Target, the HTH-type transcriptional regulator CmtR from Actinomycetes: MLTIAPEIEVLARFGRALADPIRCRILLALREAPAHPADLAELLGISRTRLSNHLACLRDCGLVVAVPVGRRTRYELADPRLGHALDDLRTAVVAVAADSTCPDAADKNCC

Starting nanobody, numbered sequentially along the chain: QVQLVESGGRLVQTGGSLRLSCAASGDTFSIFVVGWFRQAPGKEREFVAAIWRRDGSTYYADSVAGRFTISRDNAKNTVALQMNSLKPEDTAIYYCAAYALSGDGISKSYWGQGTQVTVSS

Predicted structure:
Amino acid sequence: MLTIAPEIEVLARFGRALADPIRCRILLALREAPAHPADLAELLGISRTRLSNHLACLRDCGLVVAVPVGRRTRYELADPRLGHALDDLRTAVVAVAADSTCPDAADKNCC
Amino acid sequence: QVQLVESGGRLVQTGGSLRLSCAASGDTFSIFVVGWFRQAPGKEREFVAAIWRRDGSTYYADSVAGRFTISRDNAKNTVALQMNSLKPEDTAIYYCAAYALSGDGISKSYWGQGTQVTVSS
Repeated sequence: MLTIAPEIEVLARFGRALADPIRCRILLALREAPAHPADLAELLGISRTRLSNHLACLRDCGLVVAVPVGRRTRYELADPRLGHALDDLRTAVVAVAADSTCPDAADKNCC
Repeated sequence: QVQLVESGGRLVQTGGSLRLSCAASGDTFSIFVVGWFRQAPGKEREFVAAIWRRDGSTYYADSVAGRFTISRDNAKNTVALQMNSLKPEDTAIYYCAAYALSGDGISKSYWGQGTQVTVSS
């Protein structure tokens, strides 16, 4: 039986979370400041229900935490280093994308 | 505290263009994103566009993508919304909003009074 190393599984989980543009926007917003769900939904232009589903996914993946504050809940990145990683990824991806499509034209959806 | 004042709303004809401006004052260094929202009569307020301070990246609602452009002039603390190819369904009160880190360590939104845009058919 082949067991995937924990660090590889963490990277794969992170990749799956980032595969959705809405979850990317949530993470980038929380990189700037912790926020209540109502303010996040407003800022992102999505319903509270859609936001709640995405937040649950991000929380289950270990990328955000929900912190009770009185009767309300605030969300924030699970670790501030995630914000730095997102910054680096955005910078690197933009630089590559400026050179056009994927090198292997056989599957244009790979990018 | 952040104060926002919109300007530029007026009557235009279908297919026309209009540029809205949002001037920010007060504690503007705490702002991390400025956005435009709109509310048509009898409808809920909806997101239109946003621009982020950190890297200048922009996001648009599907209904305006390709027609509207949000831009920022940091020297003047203003954000503009260039609206091209206007349609009657773009008729609404347009609000500028700023999201800033408050002293509580949590984001807080600030809103302007709105500026009316009317697109005649």

Nothing here is measured in a lab; the structures and the effect of each substitution are all computed predictions.

## Variant 1: Ser109

The first variant puts proline in place of Ser109, a residue in the binder's CDR3 that only grazes the target's Glu42. It scores below the starting design, which remains the incumbent. Proline is no more engaged with Glu42, and the pose shifts: binder Ile106 leaves target His36 and Arg74 for Ala33, while binder Tyr59 picks up target Leu44. Proline's constrained backbone may be redirecting the loop.

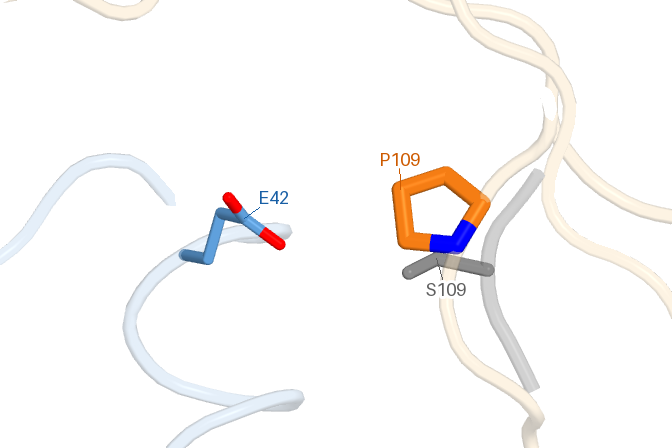
Proline in place of Ser109 beside target Glu42, with the old side chain gray, the new one orange and the target blue. Only one of the repeated predictions is pictured each time, with dashes for its possible hydrogen bonds; the text goes by what most predictions agree on, which may be fewer bonds.

## Variant 2: Tyr59 and Ser109

Phenylalanine goes in place of Tyr59, which rests against target Arg25 from CDR2, and tyrosine in place of Ser109, near target Glu42. The result is a far poorer predicted binder. It cannot be placed reliably on the target, so contacts cannot show whether the lost hydroxyl or the added bulk is responsible.

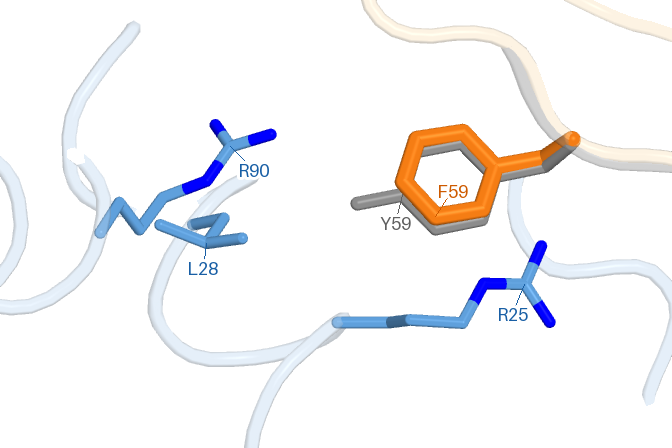
Phenylalanine in place of Tyr59, overlaid on the earlier pose, with target Arg25, Leu28 and Arg90.

## Variant 3: Asp55 and Ile106

This variant has tryptophan in place of Asp55, which forms a salt bridge from CDR2 to target Arg90, and glutamate in place of Ile106, a CDR3 residue lying against target Ala35, His36 and Arg74. The pair is predicted to be harmful, and the binding mode becomes uncertain. Losing either the charge pairing or the nonpolar contact could account for this.

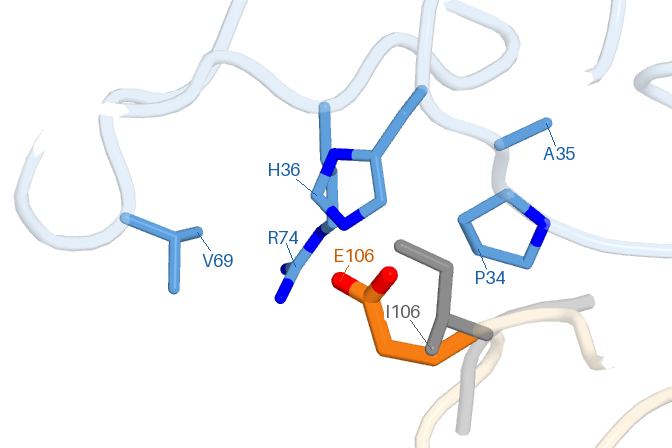
Glutamate in place of Ile106, overlaid on the earlier pose, near target Ala35, His36 and Arg74.

## Variant 4: Phe32

Asparagine goes in place of Phe32, whose ring extends from CDR1 to the target's Glu32 and Ala33. The variant scores far below the incumbent, with no dependable placement on the target. A small polar amide probably cannot supply the broad packing surface of the ring.

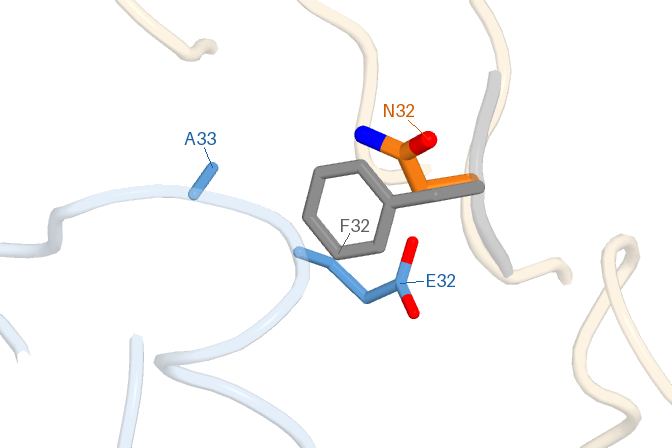
Asparagine in place of Phe32, overlaid on the earlier pose, with target Glu32 and Ala33.

## Variant 5: Ser107 and Ser109

CDR3 receives tryptophan in place of Ser107 and proline in place of Ser109. Ser107 makes a backbone-to-backbone hydrogen bond with target Pro34, and Ser109 brushes target Glu42. This is a better predicted binder and becomes the incumbent, carrying both substitutions forward.

Trp107 keeps the bond to Pro34, adds hydrogen bonds to the backbone of target Ala29 and Ala33, and nestles among those residues and Ala35, Asp39, Leu40 and Leu43. Pro109 meets target Asp39. A large indole that can donate a hydrogen bond plausibly suits this mostly nonpolar patch with accessible backbone, although this variant does not separate the two substitutions.

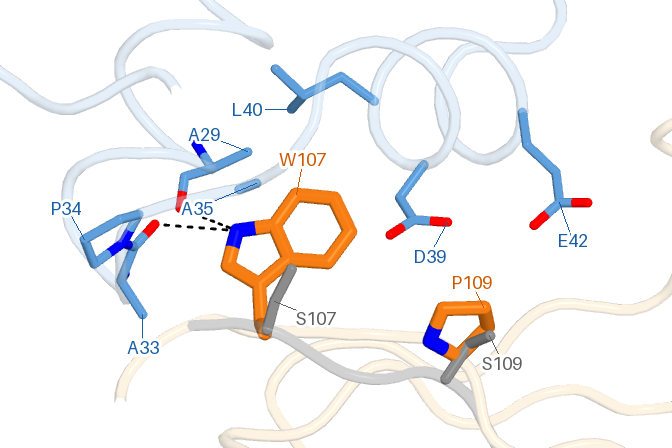
Tryptophan in place of Ser107 and proline in place of Ser109, with target Ala29, Pro34, Asp39, Leu40 and Glu42.

## Variant 6: Phe32 and Gly105

Here the binder has leucine in place of Phe32, which contacts target Glu32 and Ala33, and serine in place of Gly105, a CDR3 residue that skims target Ala33 and Pro34. It scores below the incumbent. Leu32 holds on to Glu32 but loses Ala33, and Ser105 stays as marginal as glycine. The cost may come from reduced packing, a less flexible loop, or both.

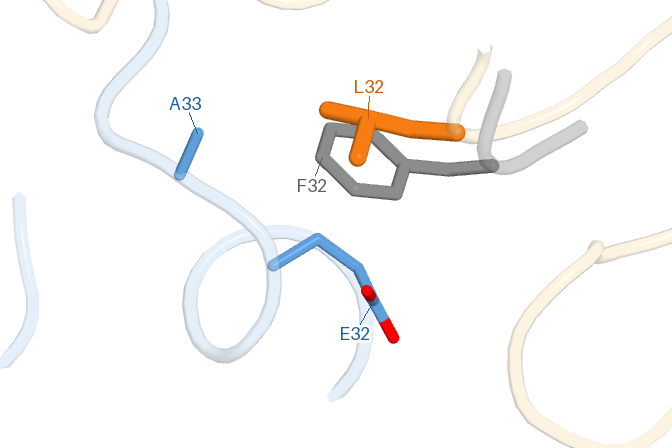
Leucine in place of Phe32, with target Glu32 and Ala33.

## Variant 7: Trp107

Alanine goes in place of Trp107, which fills the target patch around Ala29, Ala35 and Leu40. The substitution is predicted to be very harmful. Only the backbone bond to target Pro34 survives at this position, and binder Ile106 and Pro109 lose their respective contacts with target Pro34 and Asp39. Since Pro109 is still present, the incumbent appears to depend on the indole, which may also steady its neighbours.

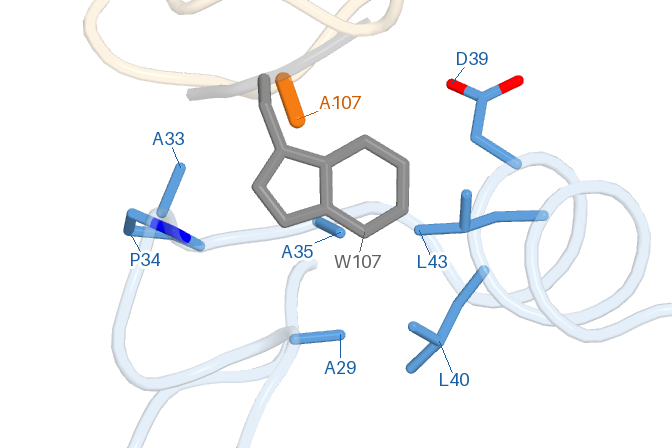
Alanine in place of Trp107, with target Ala29, Pro34, Ala35, Leu40 and Leu43.

## Variant 8: Phe32 and Trp52

Lysine in place of Phe32 comes with valine in place of Trp52. The phenylalanine touches target Glu32 and Ala33, while the CDR2 tryptophan covers target Ala29, Glu32 and Leu43. The variant is a much poorer predicted binder, and its position on the target is unresolved. Any attraction between lysine and Glu32 apparently fails to make up for removing both aromatic rings.

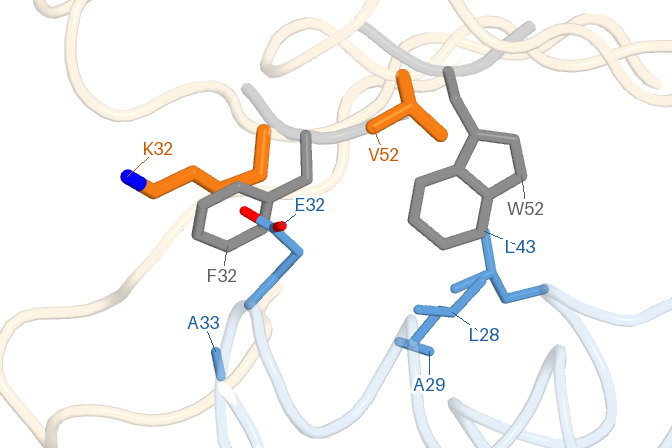
Valine in place of Trp52 and lysine in place of Phe32, with target Ala29, Glu32, Ala33 and Leu43.

## Variant 9: Asp55

The substitution is glutamate in place of Asp55, the salt-bridge partner of target Arg90. It scores above the incumbent and is carried forward. Glu55 bridges to target Arg31 while lying along Arg90, probably because the extra methylene gives the same charge a longer reach. The nearby rings also resettle: binder Phe32 trades target Ala33 for Ala29 and Leu43, and binder Trp52 trades target Leu43 for Arg25.

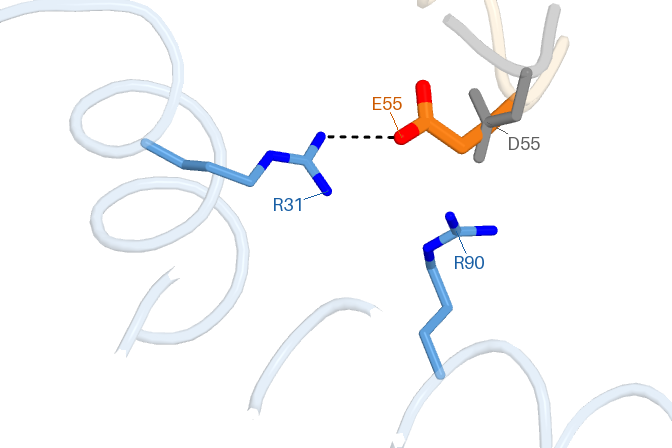
Glutamate in place of Asp55, with target Arg31 and Arg90.

## Variant 10: Leu101

Isoleucine goes in place of Leu101, a CDR3 residue just within reach of target Ala33. The change is predicted to be harmless but brings no gain, so leucine stays. Ile101 sits more closely against Ala33, yet rearranging a nonpolar side chain at this marginal contact seems to matter little.

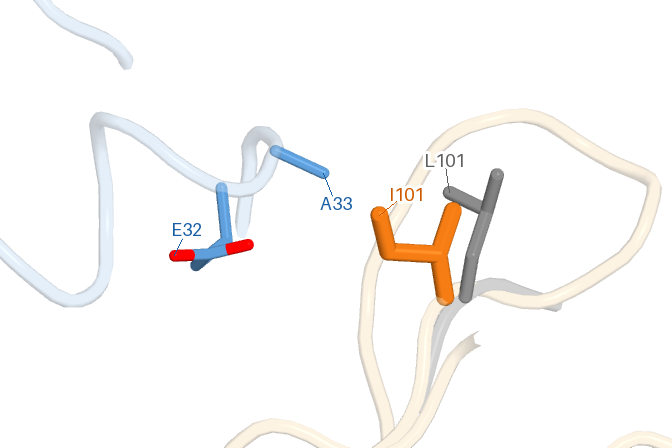
Isoleucine in place of Leu101, with target Glu32 and Ala33.

## Variant 11: Ile106

This variant carries phenylalanine in place of Ile106, which in the incumbent leans on target Pro34. It scores about level with the incumbent and is not kept. The ring contacts target His36 and Arg74 instead, which looks like an even exchange of packing surfaces.

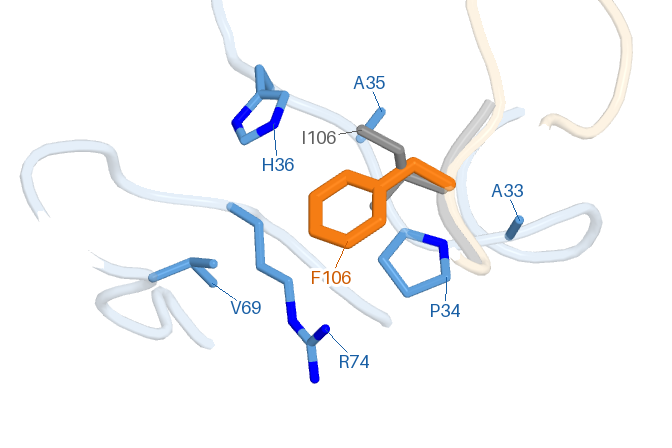
Phenylalanine in place of Ile106, with target Pro34, His36 and Arg74.

## Variant 12: Glu55 and Gly105

Arginine goes in place of Glu55, which engages target Arg31 and Arg90, and leucine in place of Gly105, at the fringe of target Ala33 and Pro34. Together they are predicted to be very harmful, and no trustworthy complex emerges. A positive charge among the target's arginines should be repelled, but bulk at position 105 could also be responsible.

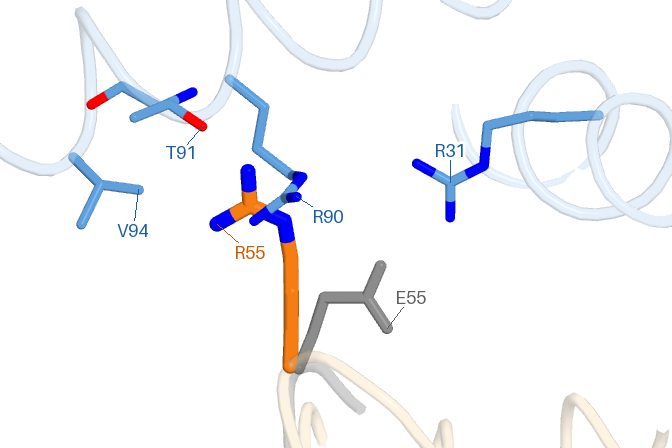
Arginine in place of Glu55, overlaid on the earlier pose, near target Arg31 and Arg90.

## Variant 13: Val33

CDR1 receives tryptophan in place of Val33, which sits against target Leu43. The variant is a poorer predicted binder. Trp33 still touches Leu43, but binder Phe32 loses target Ala29 and Leu43, and binder Glu55 ends up near the like-charged target Asp87. The large ring may be displacing its neighbours, outweighing a new hydrogen bond from binder Tyr99 to target Asp39.

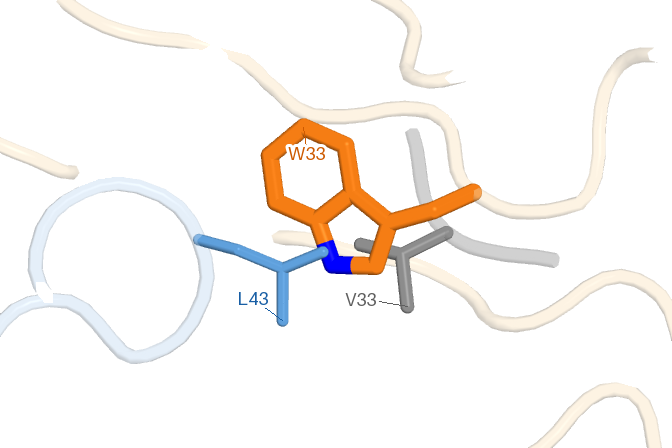
Tryptophan in place of Val33, with target Leu43.

## Variant 14: Gly105

Serine in place of Gly105, which scarcely meets target Ala33 and Pro34, is now the only substitution. It scores far below the incumbent. Serine's own contacts are just as faint, while binder Phe32 loses target Ala29 and Leu43, and binder Trp52 moves from target Arg25 to Leu43. The local contacts do not explain so large a drop; the loop may need a backbone shape that glycine adopts most easily.

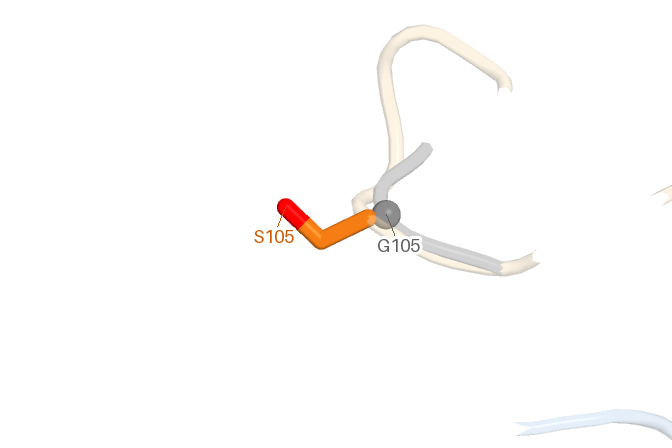
Serine in place of Gly105, with no target residue near enough to draw.

## Variant 15: Tyr99

Threonine goes in place of Tyr99, a CDR3 residue that hydrogen-bonds to target Glu42 and presses against Leu43. This makes a far poorer predicted binder, whose docking is uncertain. Threonine also has a hydroxyl, but it is probably too short to reach Glu42 and has no ring to cover Leu43.

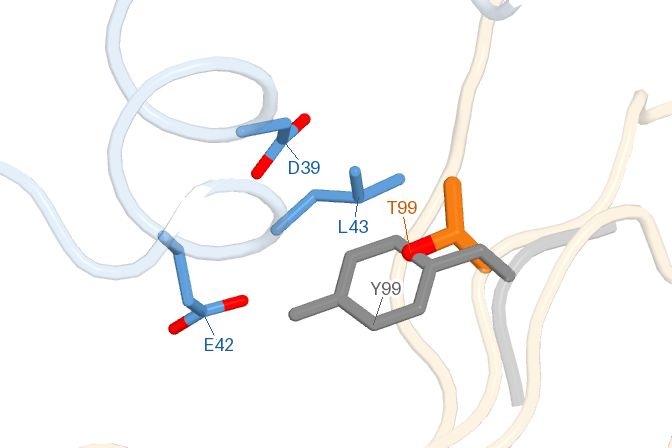
Threonine in place of Tyr99, overlaid on the earlier pose, with target Asp39, Glu42 and Leu43.

## Variant 16: Phe32 and Tyr59

Tyrosine in place of Phe32 is paired with leucine in place of Tyr59. In the incumbent, Phe32 contacts target Ala29, Glu32 and Leu43, while Tyr59 lies against target Arg25 and Leu44 and hydrogen-bonds to the backbone of Leu43. The variant scores far below the incumbent and has no reliable modelled arrangement. An added hydroxyl may fit badly at position 32, and leucine's side chain cannot hydrogen-bond at 59, but neither effect is isolated.

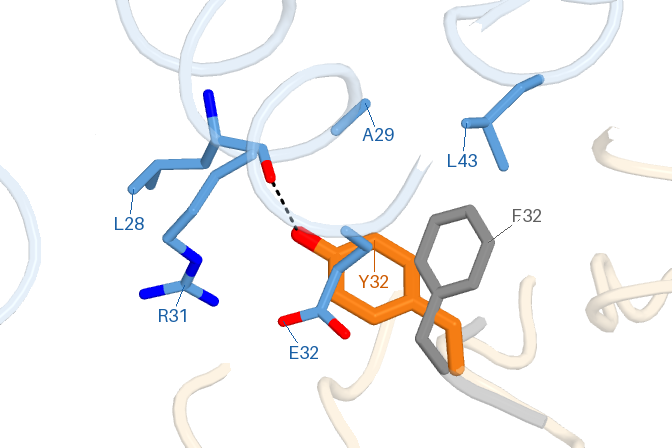
Tyrosine in place of Phe32, with target Ala29, Glu32 and Leu43.

## Variant 17: Val33

Alanine goes in place of Val33, the CDR1 neighbour of target Leu43. The substitution is predicted to be helpful, and this variant becomes the incumbent. The alanine itself hardly reaches Leu43, but binder Trp52 regains its contact there. Trp52 also does so with tryptophan at position 33, where Phe32 loses contacts, so the likely benefit of a small residue is room for both rings to meet Leu43 together.

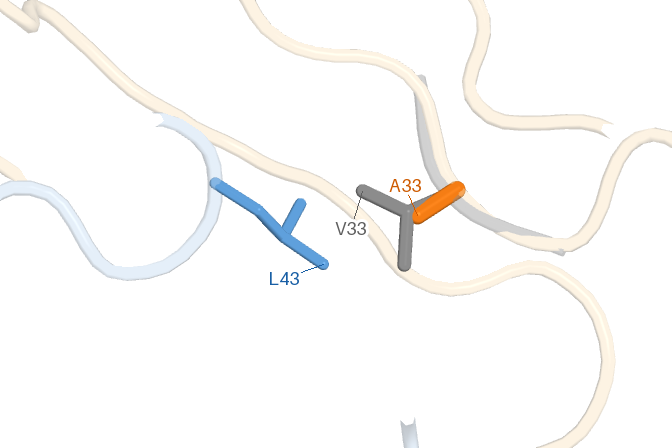
Alanine in place of Val33, with target Leu43.

## Variant 18: Gly105

This variant has aspartate in place of Gly105, which lightly brushes target Ala33 and Pro34. It is a much poorer predicted binder and cannot be positioned with confidence. As with serine, losing glycine's backbone freedom is a plausible cause, and repulsion from nearby target Asp39 might add to it.

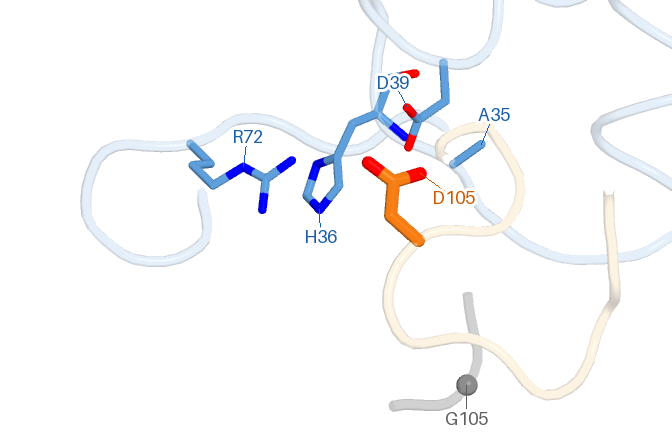
Aspartate in place of Gly105, overlaid on the earlier pose, with target Ala35, His36, Asp39 and Arg72.

## Variant 19: Trp107

Serine in place of Trp107 restores the starting residue where the indole touches target Ala29, Glu32, Ala33, Ala35, Asp39, Leu40 and Leu43. The variant scores far below the incumbent, and its binding mode is unclear. Together with the alanine result, this suggests that a small side chain leaves the patch unfilled, and that the other retained substitutions cannot compensate.

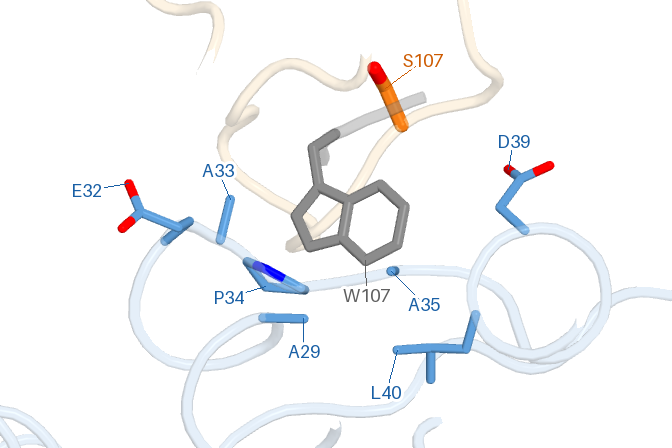
Serine in place of Trp107, overlaid on the earlier pose, with target Ala29, Ala33, Pro34, Asp39 and Leu40.

## The resulting design

The best design overall is variant 17: QVQLVESGGRLVQTGGSLRLSCAASGDTFSIFAVGWFRQAPGKEREFVAAIWRREGSTYYADSVAGRFTISRDNAKNTVALQMNSLKPEDTAIYYCAAYALSGDGIWKPYWGQGTQVTVSS

It carries alanine in place of Val33, glutamate in place of Asp55, tryptophan in place of Ser107 and proline in place of Ser109. It is a far better predicted binder than the starting nanobody, and its interface is modelled with confidence.

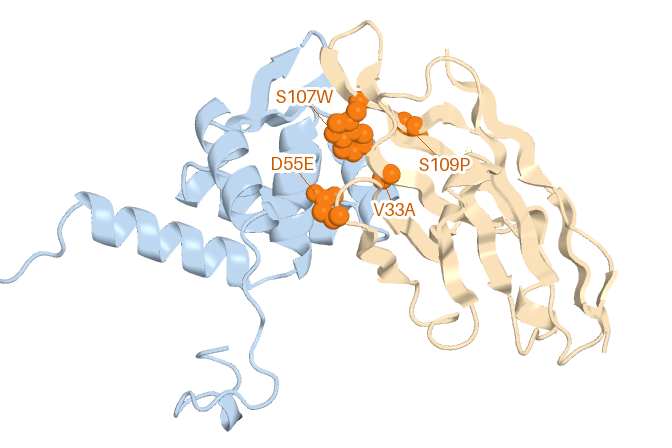
The final complex, with the target pale blue, the binder pale orange and the side chains that differ from the start as orange spheres.

## What CmtR wants from a binder

The predictions favor aromatic side chains gathered around the target's Ala29 and Leu43. Binder Trp107 combines broad packing with hydrogen bonds to the target's backbone, Phe32 adds a nonpolar ring, and Tyr99 covers Leu43 while bonding to target Glu42. Putting a small residue at any one of these positions is predicted to be very harmful. Binder Trp52 and Tyr59 extend this surface toward target Arg25, though they are only changed alongside other residues. The framework's Phe37, Phe47 and Trp111 contact the target around Glu42 and Gly45 and remain untested.

Beside this patch, the predictions favor complementary charges. Glutamate at binder position 55 reaches both target Arg31 and Arg90 in the final model, while binder Arg54 pairs with target Glu32 and Asp87. Both variants that remove the acid at 55 are poorer predicted binders, although each carries a second substitution.

Small residues are favored at binder positions 33 and 105, so avoid bulk at the first and keep glycine at the second. Positions 101 and 106 tolerate the nonpolar exchanges tried. Pro109 is retained alongside Trp107 but is predicted to be harmful alone in the starting design, so it should not be treated as a gain in its own right.